# A nanobody against region 2 of a Paenibacillus sigma-70

The target was region 2 of a sigma-70 protein from an unclassified Paenibacillus. Sigma factors direct bacterial RNA polymerase to promoters.

Target sequence: MNDEQLEHWLDRLAGGDQEAMEEIYRMTRRKVYGTVAVLVSNKEDVNDIVSEIYCQLWRALPGYDRSRPFHFWLNGIVIRQVSSLAPSALETIPSDRQNFPSERRAACGNTG

Starting nanobody (VHH): EVQLVESGGGLVQAGGSLRLSCVASGIDIRNNRLAWYRQPPGNERDWVATIRSTGIDYADSVKGRFTVSRDNAKNTLYLQMNSLEPEDTATYYCWDIPNRIWGQGTLVTVSS

Predicted complex (target, then binder):
């Protein structure tokens, strides 16, 4: 994955370019899937976990600090999602204020 | 207090040229990440070009015809547009990527 290409699409995402999320997904999916597959024992869970990782990524991208290396930041999201595989202790956090982009990955939150 | 003011737009015949200016205040454009976008009438804003410390990237539709430059002494970003086509008709915006500041835009109309 080319850091200059990733910087390009991150800049275009900040400018509201509709295709930036799809391109970021294309550039990162092989590493994300590979990391999840190594860390998760049940192959059937990999797709759902990757889908949740990208949902988290799209929500977090607007606040991403560009002084931090993107790959380390993304890997942190991956590790946190994998580490939280135990039943969620998510006690009803109200999230009625959603400023997420349109569903670039159609599978966000519902990949069956 | 950051402001970007575009100018230089107008009516030009196909095949003609225009130079757009984006005068910045409240920021130093030296080594800053800046972009040109355009919004054709009735359409969404499209990316045109980005200038960074590592170089300049252009949209395929303008590559070879448009050139971005900056004058650090005047704190001004330029877009030189050559071989203009009716499809280049749009409001052109200057975009300061780190601060997420848009200019007010300058209208370019290319007639056949």
């Amino acid at each position: 994955m080319n850091d200059e290409q990733l910087e390009h699409w991150l800049d275009r995402l900040a400018g509201g370019d509709q295709e930036a999320m799809e391109e970021i997904y294309r550039m990162t999916r092989r590493k994300v899937y590979g990391t999840v597959a190594v860390l998760v024992s049940n192959k059937e869970d990999v797709n759902d976990i990757v889908s949740e990782i990208y949902c988290q990524l799209w929500r977090a991208l607007p606040g991403y600090d560009r002084s931090r290396p993107f790959h380390f930041w993304l890997n942190g999201i991956v590790i946190r999602q994998v580490s939280s595989l135990a039943p969620s202790a998510l006690e009803t956090i109200p999230s009625d204020r959603q400023n997420f982009p349109s569903e670039r990955r159609a599978a966000c939150g519902n990949t069956g | 207090e950051v402001q970007l003011v575009e100018s230089g737009g107008g009516l030009v015949q196909a095949g003609g040229s225009l130079r757009l200016s984006c005068v910045a205040s409240g920021i130093d454009i030296r080594n800053n990440r800046l972009a040109w976008y355009r919004q054709p009438p009735g359409n969404e804003r499209d990316w045109v070009a980005t200038i960074r410390s590592t170089g300049i990237d252009y949209a395929d539709s303008v590559k070879g015809r448009f050139t971005v430059s900056r004058d650090n002494a005047k704190n001004t970003l330029y877009l030189q547009m050559n071989s203009l086509e009716p499809e280049d008709t749009a409001t052109y915006y200057c975009w300061d990527i780190p601060n997420r500041i848009w200019g007010q835009g300058t209208l370019v109309t290319v007639s056949s």

The site lay along the target helix bearing His8, Asp11, Arg12 and Gly15, and extended to Gln18, Pro62 and Arg66. Both chains are numbered sequentially, without an antibody scheme.

In the starting binder, Arg33 of CDR1 and Arg52 of CDR2 formed salt bridges with target Asp11. From CDR3, Ile97 rested against that aspartate, Trp95 covered target Gly15, and Arg100 hydrogen-bonded to the backbone of target Pro62. The framework contributed Tyr37 and Trp102 against target Gly15, Trp47 against target His8 and Arg12, and a hydrogen bond from Glu44 to target Gln18.

All structures and binding outcomes described here were computed, and none was measured. Each design was made from, and compared with, the best one so far, called the incumbent.

## 1. R33N

R33N, compared with the starting design, was predicted to reduce affinity sharply. Binder Arg33 had paired with target Asp11, despite lying near the like-charged target Arg66. The shorter, neutral asparagine could form no salt bridge, which may explain the loss, but the variant could not be placed reliably on the target.

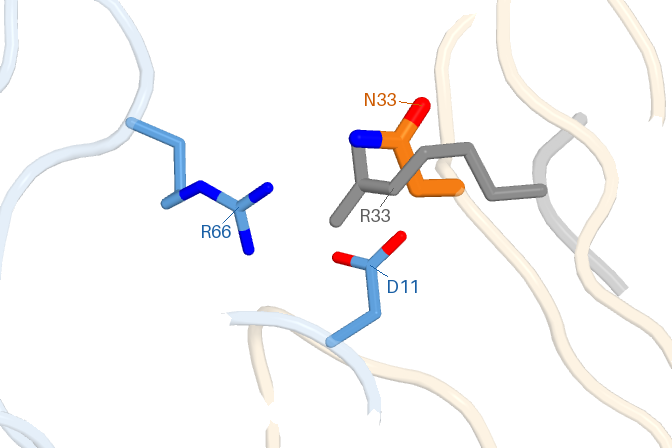
R33N beside target Asp11 and Arg66, with the old side chain in gray, the new one in orange and target residues in blue. Here and below, any dashes link polar atoms that lie close in one sampled model; the discussion ignores those that don't recur across predictions.

## 2. I97Q and R100D

For the I97Q and R100D variant, the predicted strength of binding shrank greatly, and no dependable pose emerged. A polar amide replaced the hydrocarbon against target Asp11, and a carboxylate replaced the hydrogen-bond donor at target Pro62. Either change could have been responsible.

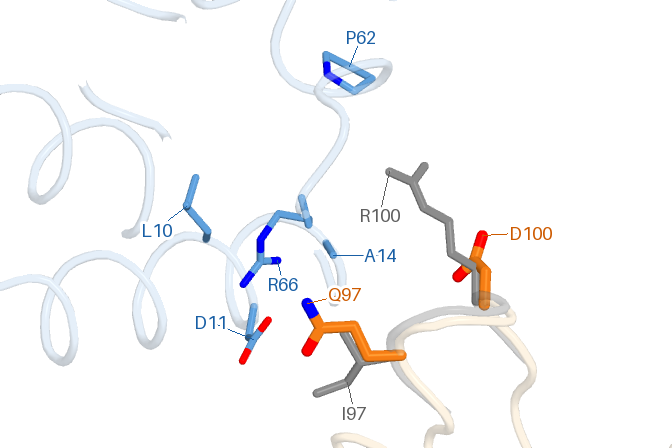
I97Q and R100D laid onto the incumbent's pose, with target Leu10, Asp11, Ala14, Pro62 and Arg66.

## 3. R52V and I97R

R52V with I97R seemed to leave modelled affinity lower. Valine removed the salt bridge from binder Arg52 to target Asp11. An arginine at position 97, which had also faced Asp11, apparently did not compensate, although the new contacts were uncertain.

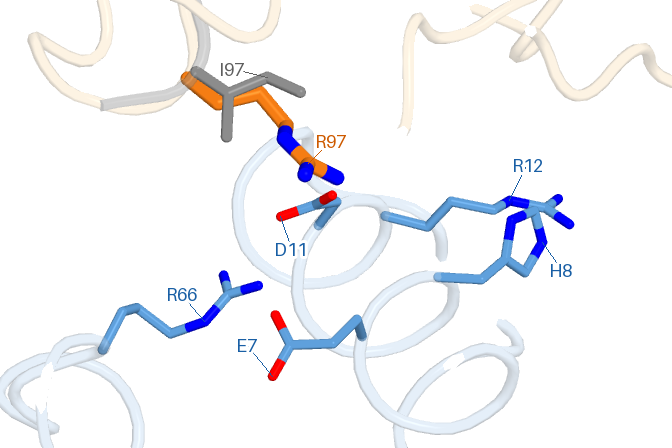
I97R laid onto the incumbent's pose, with target Glu7, His8, Asp11, Arg12 and Arg66.

## 4. R33D and I97R

R33D with I97R made essentially no difference to predicted complex formation. The binder adopted another pose, in which its Arg97 formed a salt bridge with target Asp11, lay against Glu7 and approached the positive Arg66. Binder Asp33 sat near the likewise negative target Glu4. The new arginine may have stood in for the lost one, but the changes were not kept.

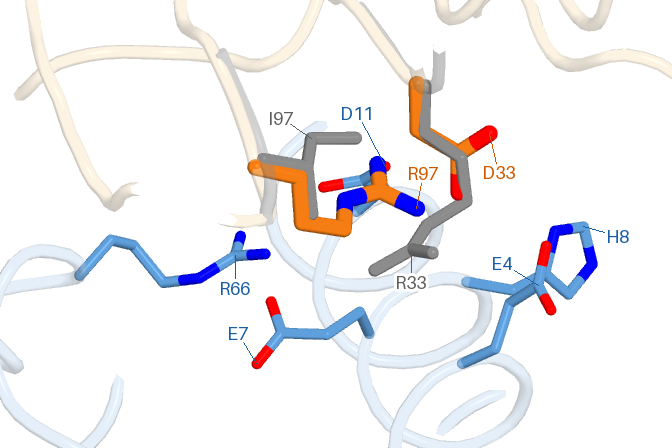
R33D and I97R, with the old binder laid onto the new pose, near target Glu4, Glu7, His8, Asp11 and Arg66.

## 5. R33S

Relative to the incumbent, R33S was predicted to reduce affinity. Serine gave up the salt bridge to target Asp11, and the variant had no well-defined pose. Together with designs 1 and 4, this suggested that the acidic helix favored a long, positive side chain at binder position 33 unless one was supplied nearby.

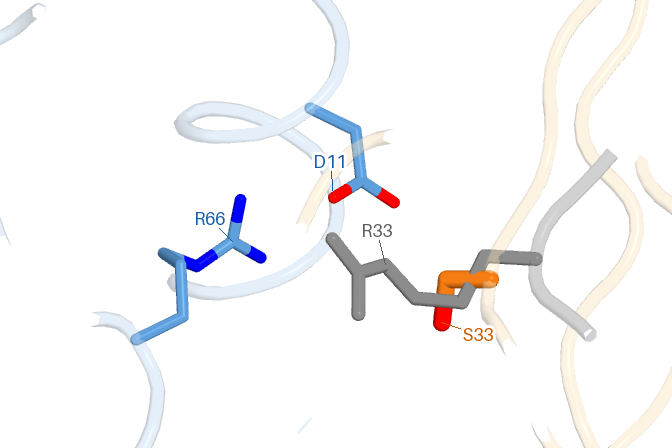
R33S beside target Asp11 and Arg66.

## 6. I97V and R100F

With I97V and R100F, computed binding strength fell steeply. Valine shortened the side chain resting on target Asp11, and the phenylalanine ring could not donate arginine's hydrogen bond to target Pro62. Both were plausible costs, but the new arrangement was too uncertain to interpret.

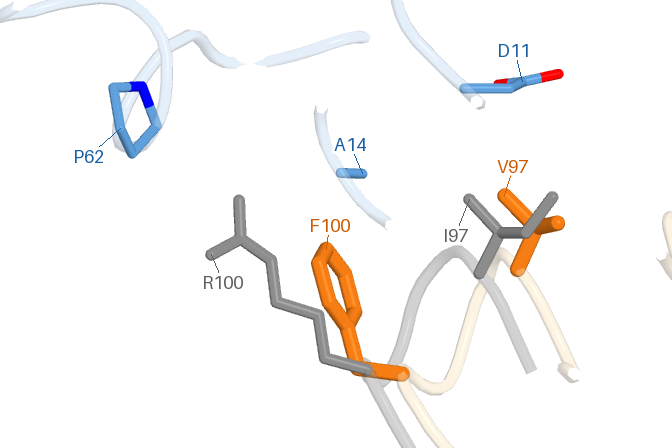
I97V and R100F with target Asp11, Ala14 and Pro62.

## 7. T50L

T50L appeared to leave predicted affinity about where it was. In CDR2, Thr50 had only grazed target Asp11, whereas leucine reached across His8, Asp11 and Arg12. Binder Tyr37 also gained packing and a hydrogen bond with target Asp17, and binder Asp57 a hydrogen bond with target His8. The fuller interface brought no evident advantage, and the starting design remained the incumbent.

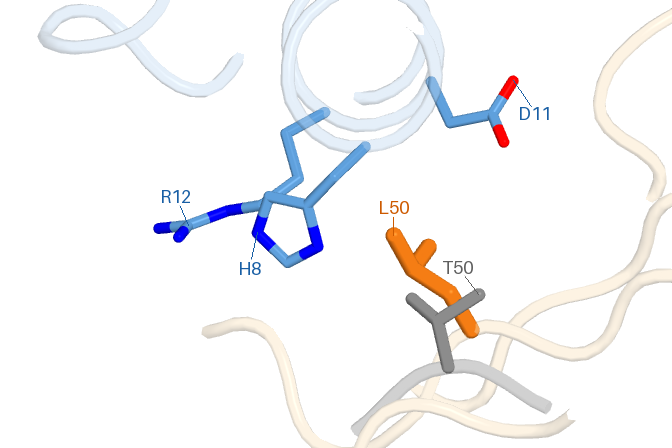
T50L with target His8, Asp11 and Arg12.

## 8. I97D

The predicted consequence of I97D for complex formation was a large loss. The change put a carboxylate where isoleucine had touched target Asp11. Repulsion between the acids and lost packing were reasonable inferences, though no trustworthy pose was available to support them.

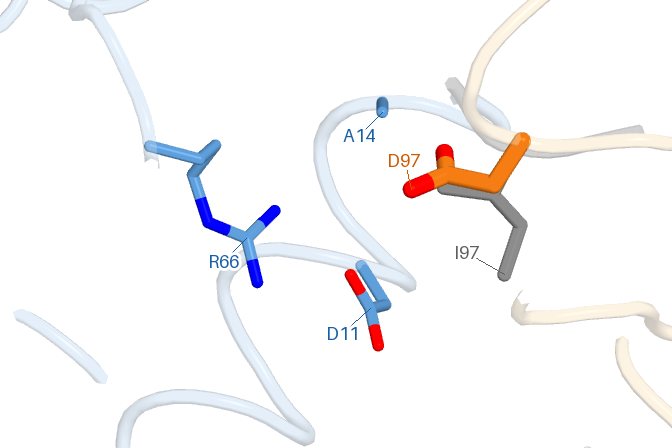
I97D laid onto the incumbent's pose, with target Asp11, Ala14 and Arg66.

## 9. I97F and R100G

I97F with R100G was predicted to weaken binding severely, and the binder's placement was unresolved. Phenylalanine may have crowded target Asp11, while glycine removed the side chain that had reached target Pro62 and perhaps loosened CDR3. Their effects could not be separated.

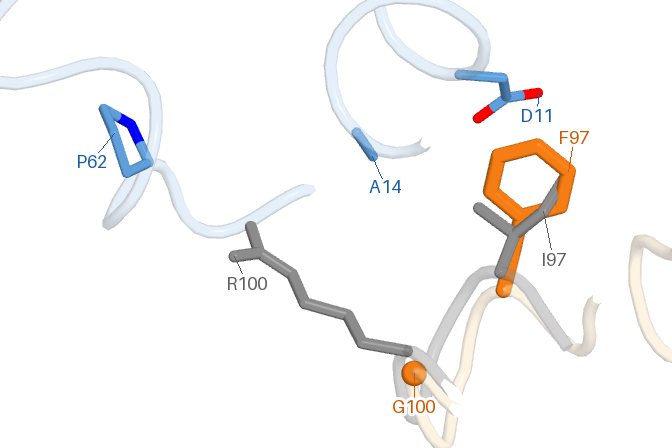
I97F and R100G laid onto the incumbent's pose, with target Asp11, Ala14 and Pro62.

## 10. W95Y and I97V

For the W95Y and I97V variant, the expected strength of binding dropped far below the incumbent's. The side chains facing target Gly15 and Asp11 both became smaller, and no reliable complex resulted. I97V had also featured in design 6, which cast suspicion on it without isolating it.

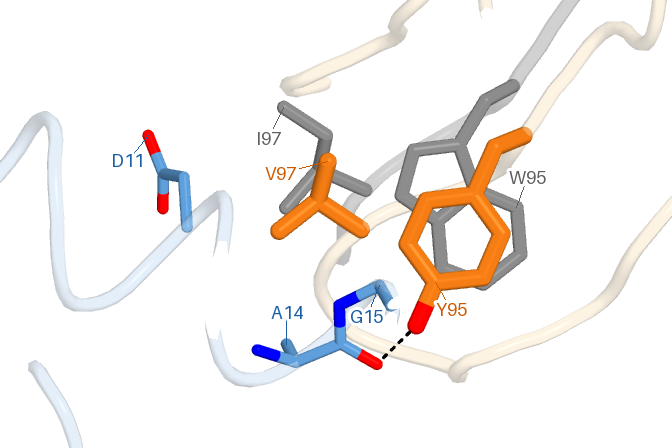
W95Y and I97V with target Asp11, Ala14 and Gly15.

## 11. W95L

W95L left modelled affinity much higher, and this design became the incumbent. Tryptophan had lain against target Gly15, whereas leucine only brushed Ala14 and Gly15. The gains appeared elsewhere: binder Tyr37 met target Asp17 through packing and a hydrogen bond, and binder Arg33 settled against target Arg66.

Replacing a bulky ring with a compact aliphatic group may have let the surrounding surfaces fit better. The same Tyr37 contacts had arisen without benefit in design 7, however, so they alone did not explain the result.

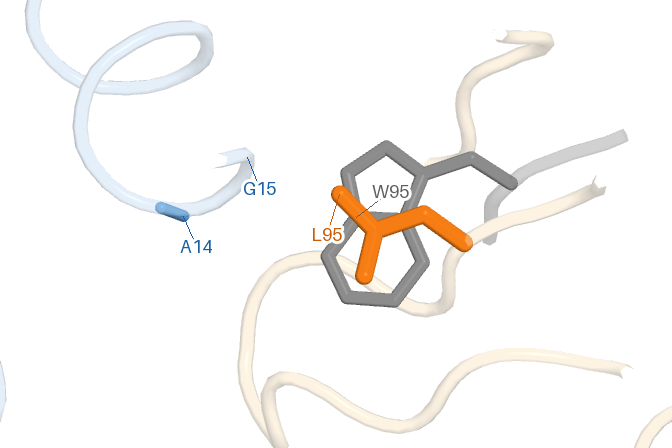
W95L with target Ala14 and Gly15.

## 12. P98D

Adding P98D to the new incumbent had little consequence for predicted complex formation. Neither proline nor aspartate at this CDR3 position kept in contact with the target. Binder Arg33 gained a salt bridge with target Glu7 to no apparent benefit, and the change was not retained.

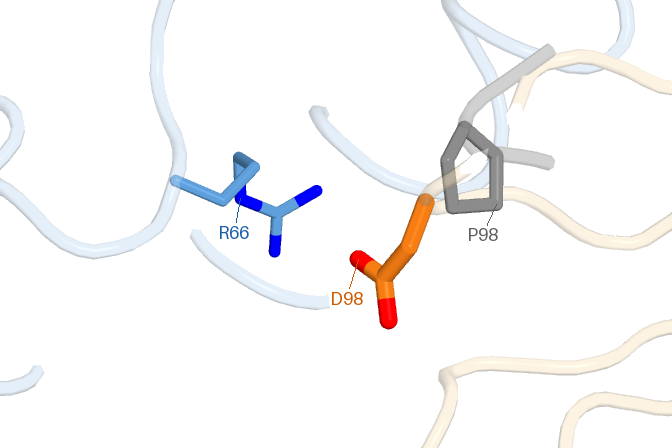
P98D with target Arg66.

## 13. L95E and I97F

L95E with I97F, compared with the incumbent, was predicted to reduce affinity greatly. Glutamate brought a charge toward target Ala14 and Gly15, which offered no countercharge, and phenylalanine again added bulk beside target Asp11. Either could have spoiled the fit, but the variant yielded no credible pose.

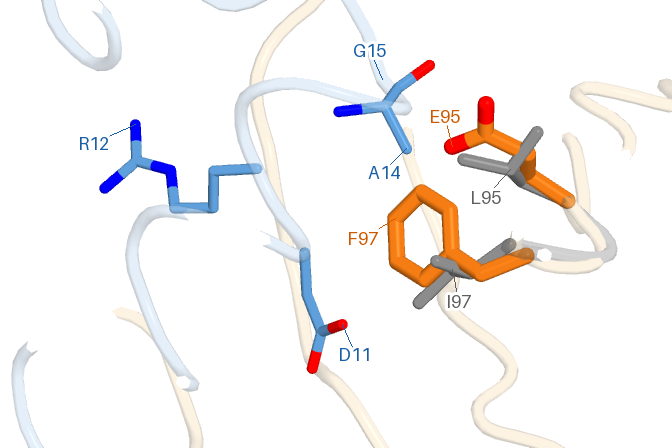
L95E and I97F laid onto the incumbent's pose, with target Asp11, Arg12, Ala14 and Gly15.

## 14. T50L and D57E

For the T50L and D57E variant, the predicted strength of binding grew, and both changes joined W95L in the incumbent. Binder Leu50 again spread over target His8, Asp11 and Arg12. Binder Asp57 had scarcely reached His8, but glutamate, one methylene longer, lay against it and formed a hydrogen bond. Binder Asp46 meanwhile came near the like-charged target Asp17.

T50L alone had been neutral, but before W95L was present. The gain could therefore have come from either CDR2 change or from the combination.

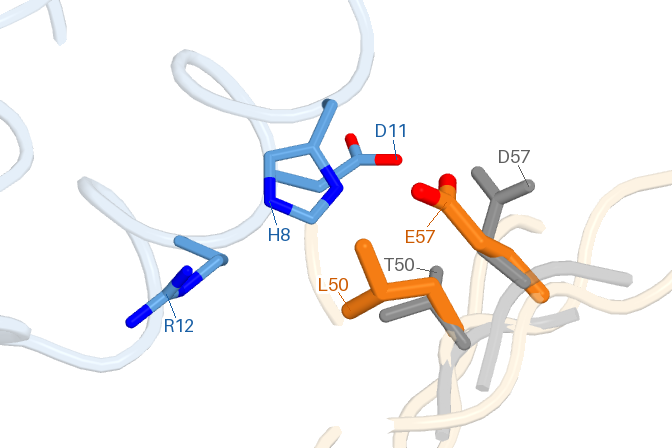
T50L and D57E with target His8, Asp11 and Arg12.

## 15. D28T and P98D

D28T with P98D seemed to leave computed affinity much as it was. Neither position 28 in CDR1 nor position 98 engaged the target consistently, before or after. Binder Arg100 lost its packing against target Ala14 at no evident cost, and the incumbent stood.

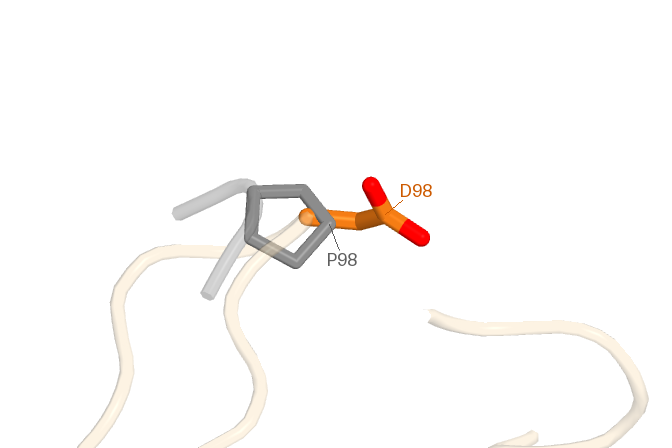
P98D, with no target residue close enough to be drawn.

## 16. P98D

P98D alone, now on the incumbent from design 14, made no appreciable difference to predicted complex formation and was not kept. Position 98 still had no lasting target contact. Binder Arg33 lost its salt bridge to target Asp11, and binder Leu50 its contact with target Arg12, suggesting that neither interaction was essential in this background.

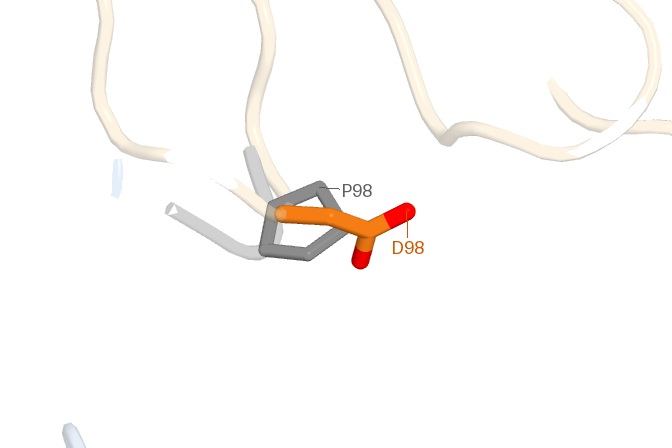
P98D, with no target residue within drawing range.

## 17. N32K and P98D

N32K with P98D was predicted to enhance affinity, and both were carried into the incumbent. Binder Lys32 in CDR1, like the asparagine before it, made no persistent target contact, while binder Asp98 just reached target Arg66. The contacts lost in design 16 were lost again.

Since P98D alone had been neutral on the same incumbent, N32K appeared to make the difference, by itself or together with Asp98. The contacts did not show why, though longer-range attraction to the acidic helix was one possibility.

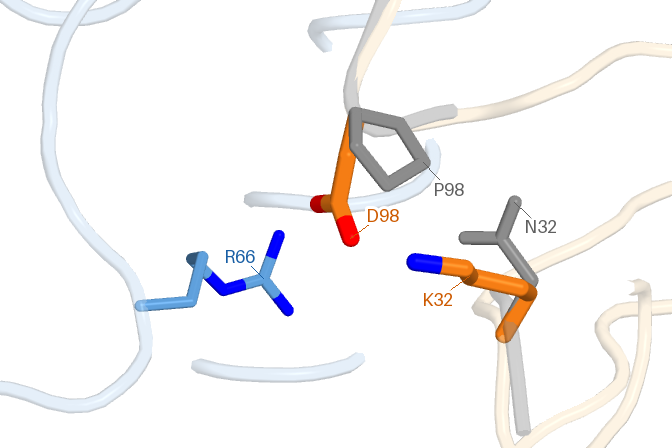
N32K and P98D with target Arg66.

## 18. R52H and R100Y

With R52H and R100Y, modelled binding strength shrank sharply, and the incumbent was retained. Binder Arg52 had lain against target Glu7 and formed a salt bridge with Asp11. Histidine touched and hydrogen-bonded to Asp11 but gave up the ion pair and the Glu7 contact. Binder Tyr100 rested on target Ala14 and Pro62, as arginine had, and binder Leu50 regained target Arg12. With so much packing preserved, lost positive charge was a likely cause, though neither change was isolated.

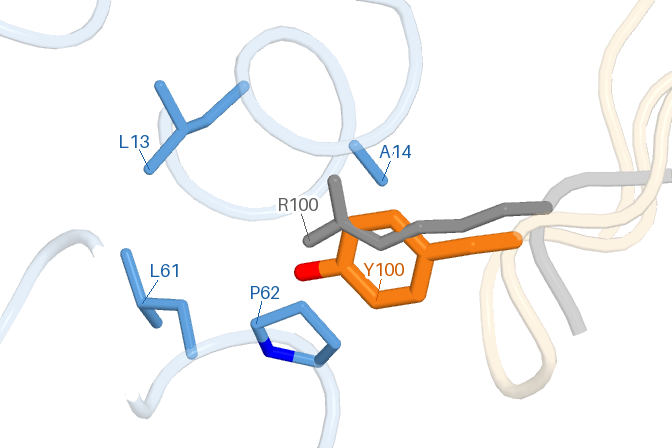
R100Y with target Leu13, Ala14, Leu61 and Pro62.

## The resulting nanobody

Design 17 was the best overall. It carried N32K, T50L, D57E, W95L and P98D, had a confidently modelled interface, and was predicted to bind far better than the starting nanobody.

Final sequence: EVQLVESGGGLVQAGGSLRLSCVASGIDIRNKRLAWYRQPPGNERDWVALIRSTGIEYADSVKGRFTVSRDNAKNTLYLQMNSLEPEDTATYYCLDIDNRIWGQGTLVTVSS

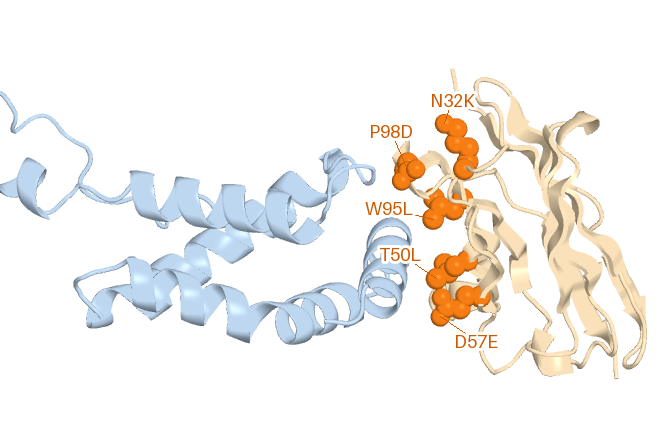
The whole final complex, with the target in pale blue, the binder in pale orange and side chains that differ from the start as orange spheres.

## What this target wants from a binder

The predictions favored long, positive side chains facing the acids of the target helix. In the final complex, binder Arg52 paired with target Asp11 and binder Arg33 with target Glu7. They also favored keeping Ile97 against target Asp11 and Arg100 over target Ala14 and Pro62, although positions 52 and 100 were never changed alone.

Near target Ala14 and Gly15, leucine was preferred to tryptophan at binder position 95. Framework aromatics, never varied, completed the surface: Tyr37 and Trp102 on target Gly15, Tyr37 also at Asp17, and Trp47 on His8 and Arg12. Binder Leu50 and Glu57 were favored as a pair, offering packing and a hydrogen bond around target His8. Binder Lys32 with Asp98 was favored at the periphery, for less clear reasons.

The predictions argued against an acid at binder position 97 and against removing Arg33 without a nearby replacement. On the weaker evidence of paired changes, they also disfavored valine, glutamine or phenylalanine at 97, tyrosine or glutamate at 95, and the loss of Arg52 or Arg100.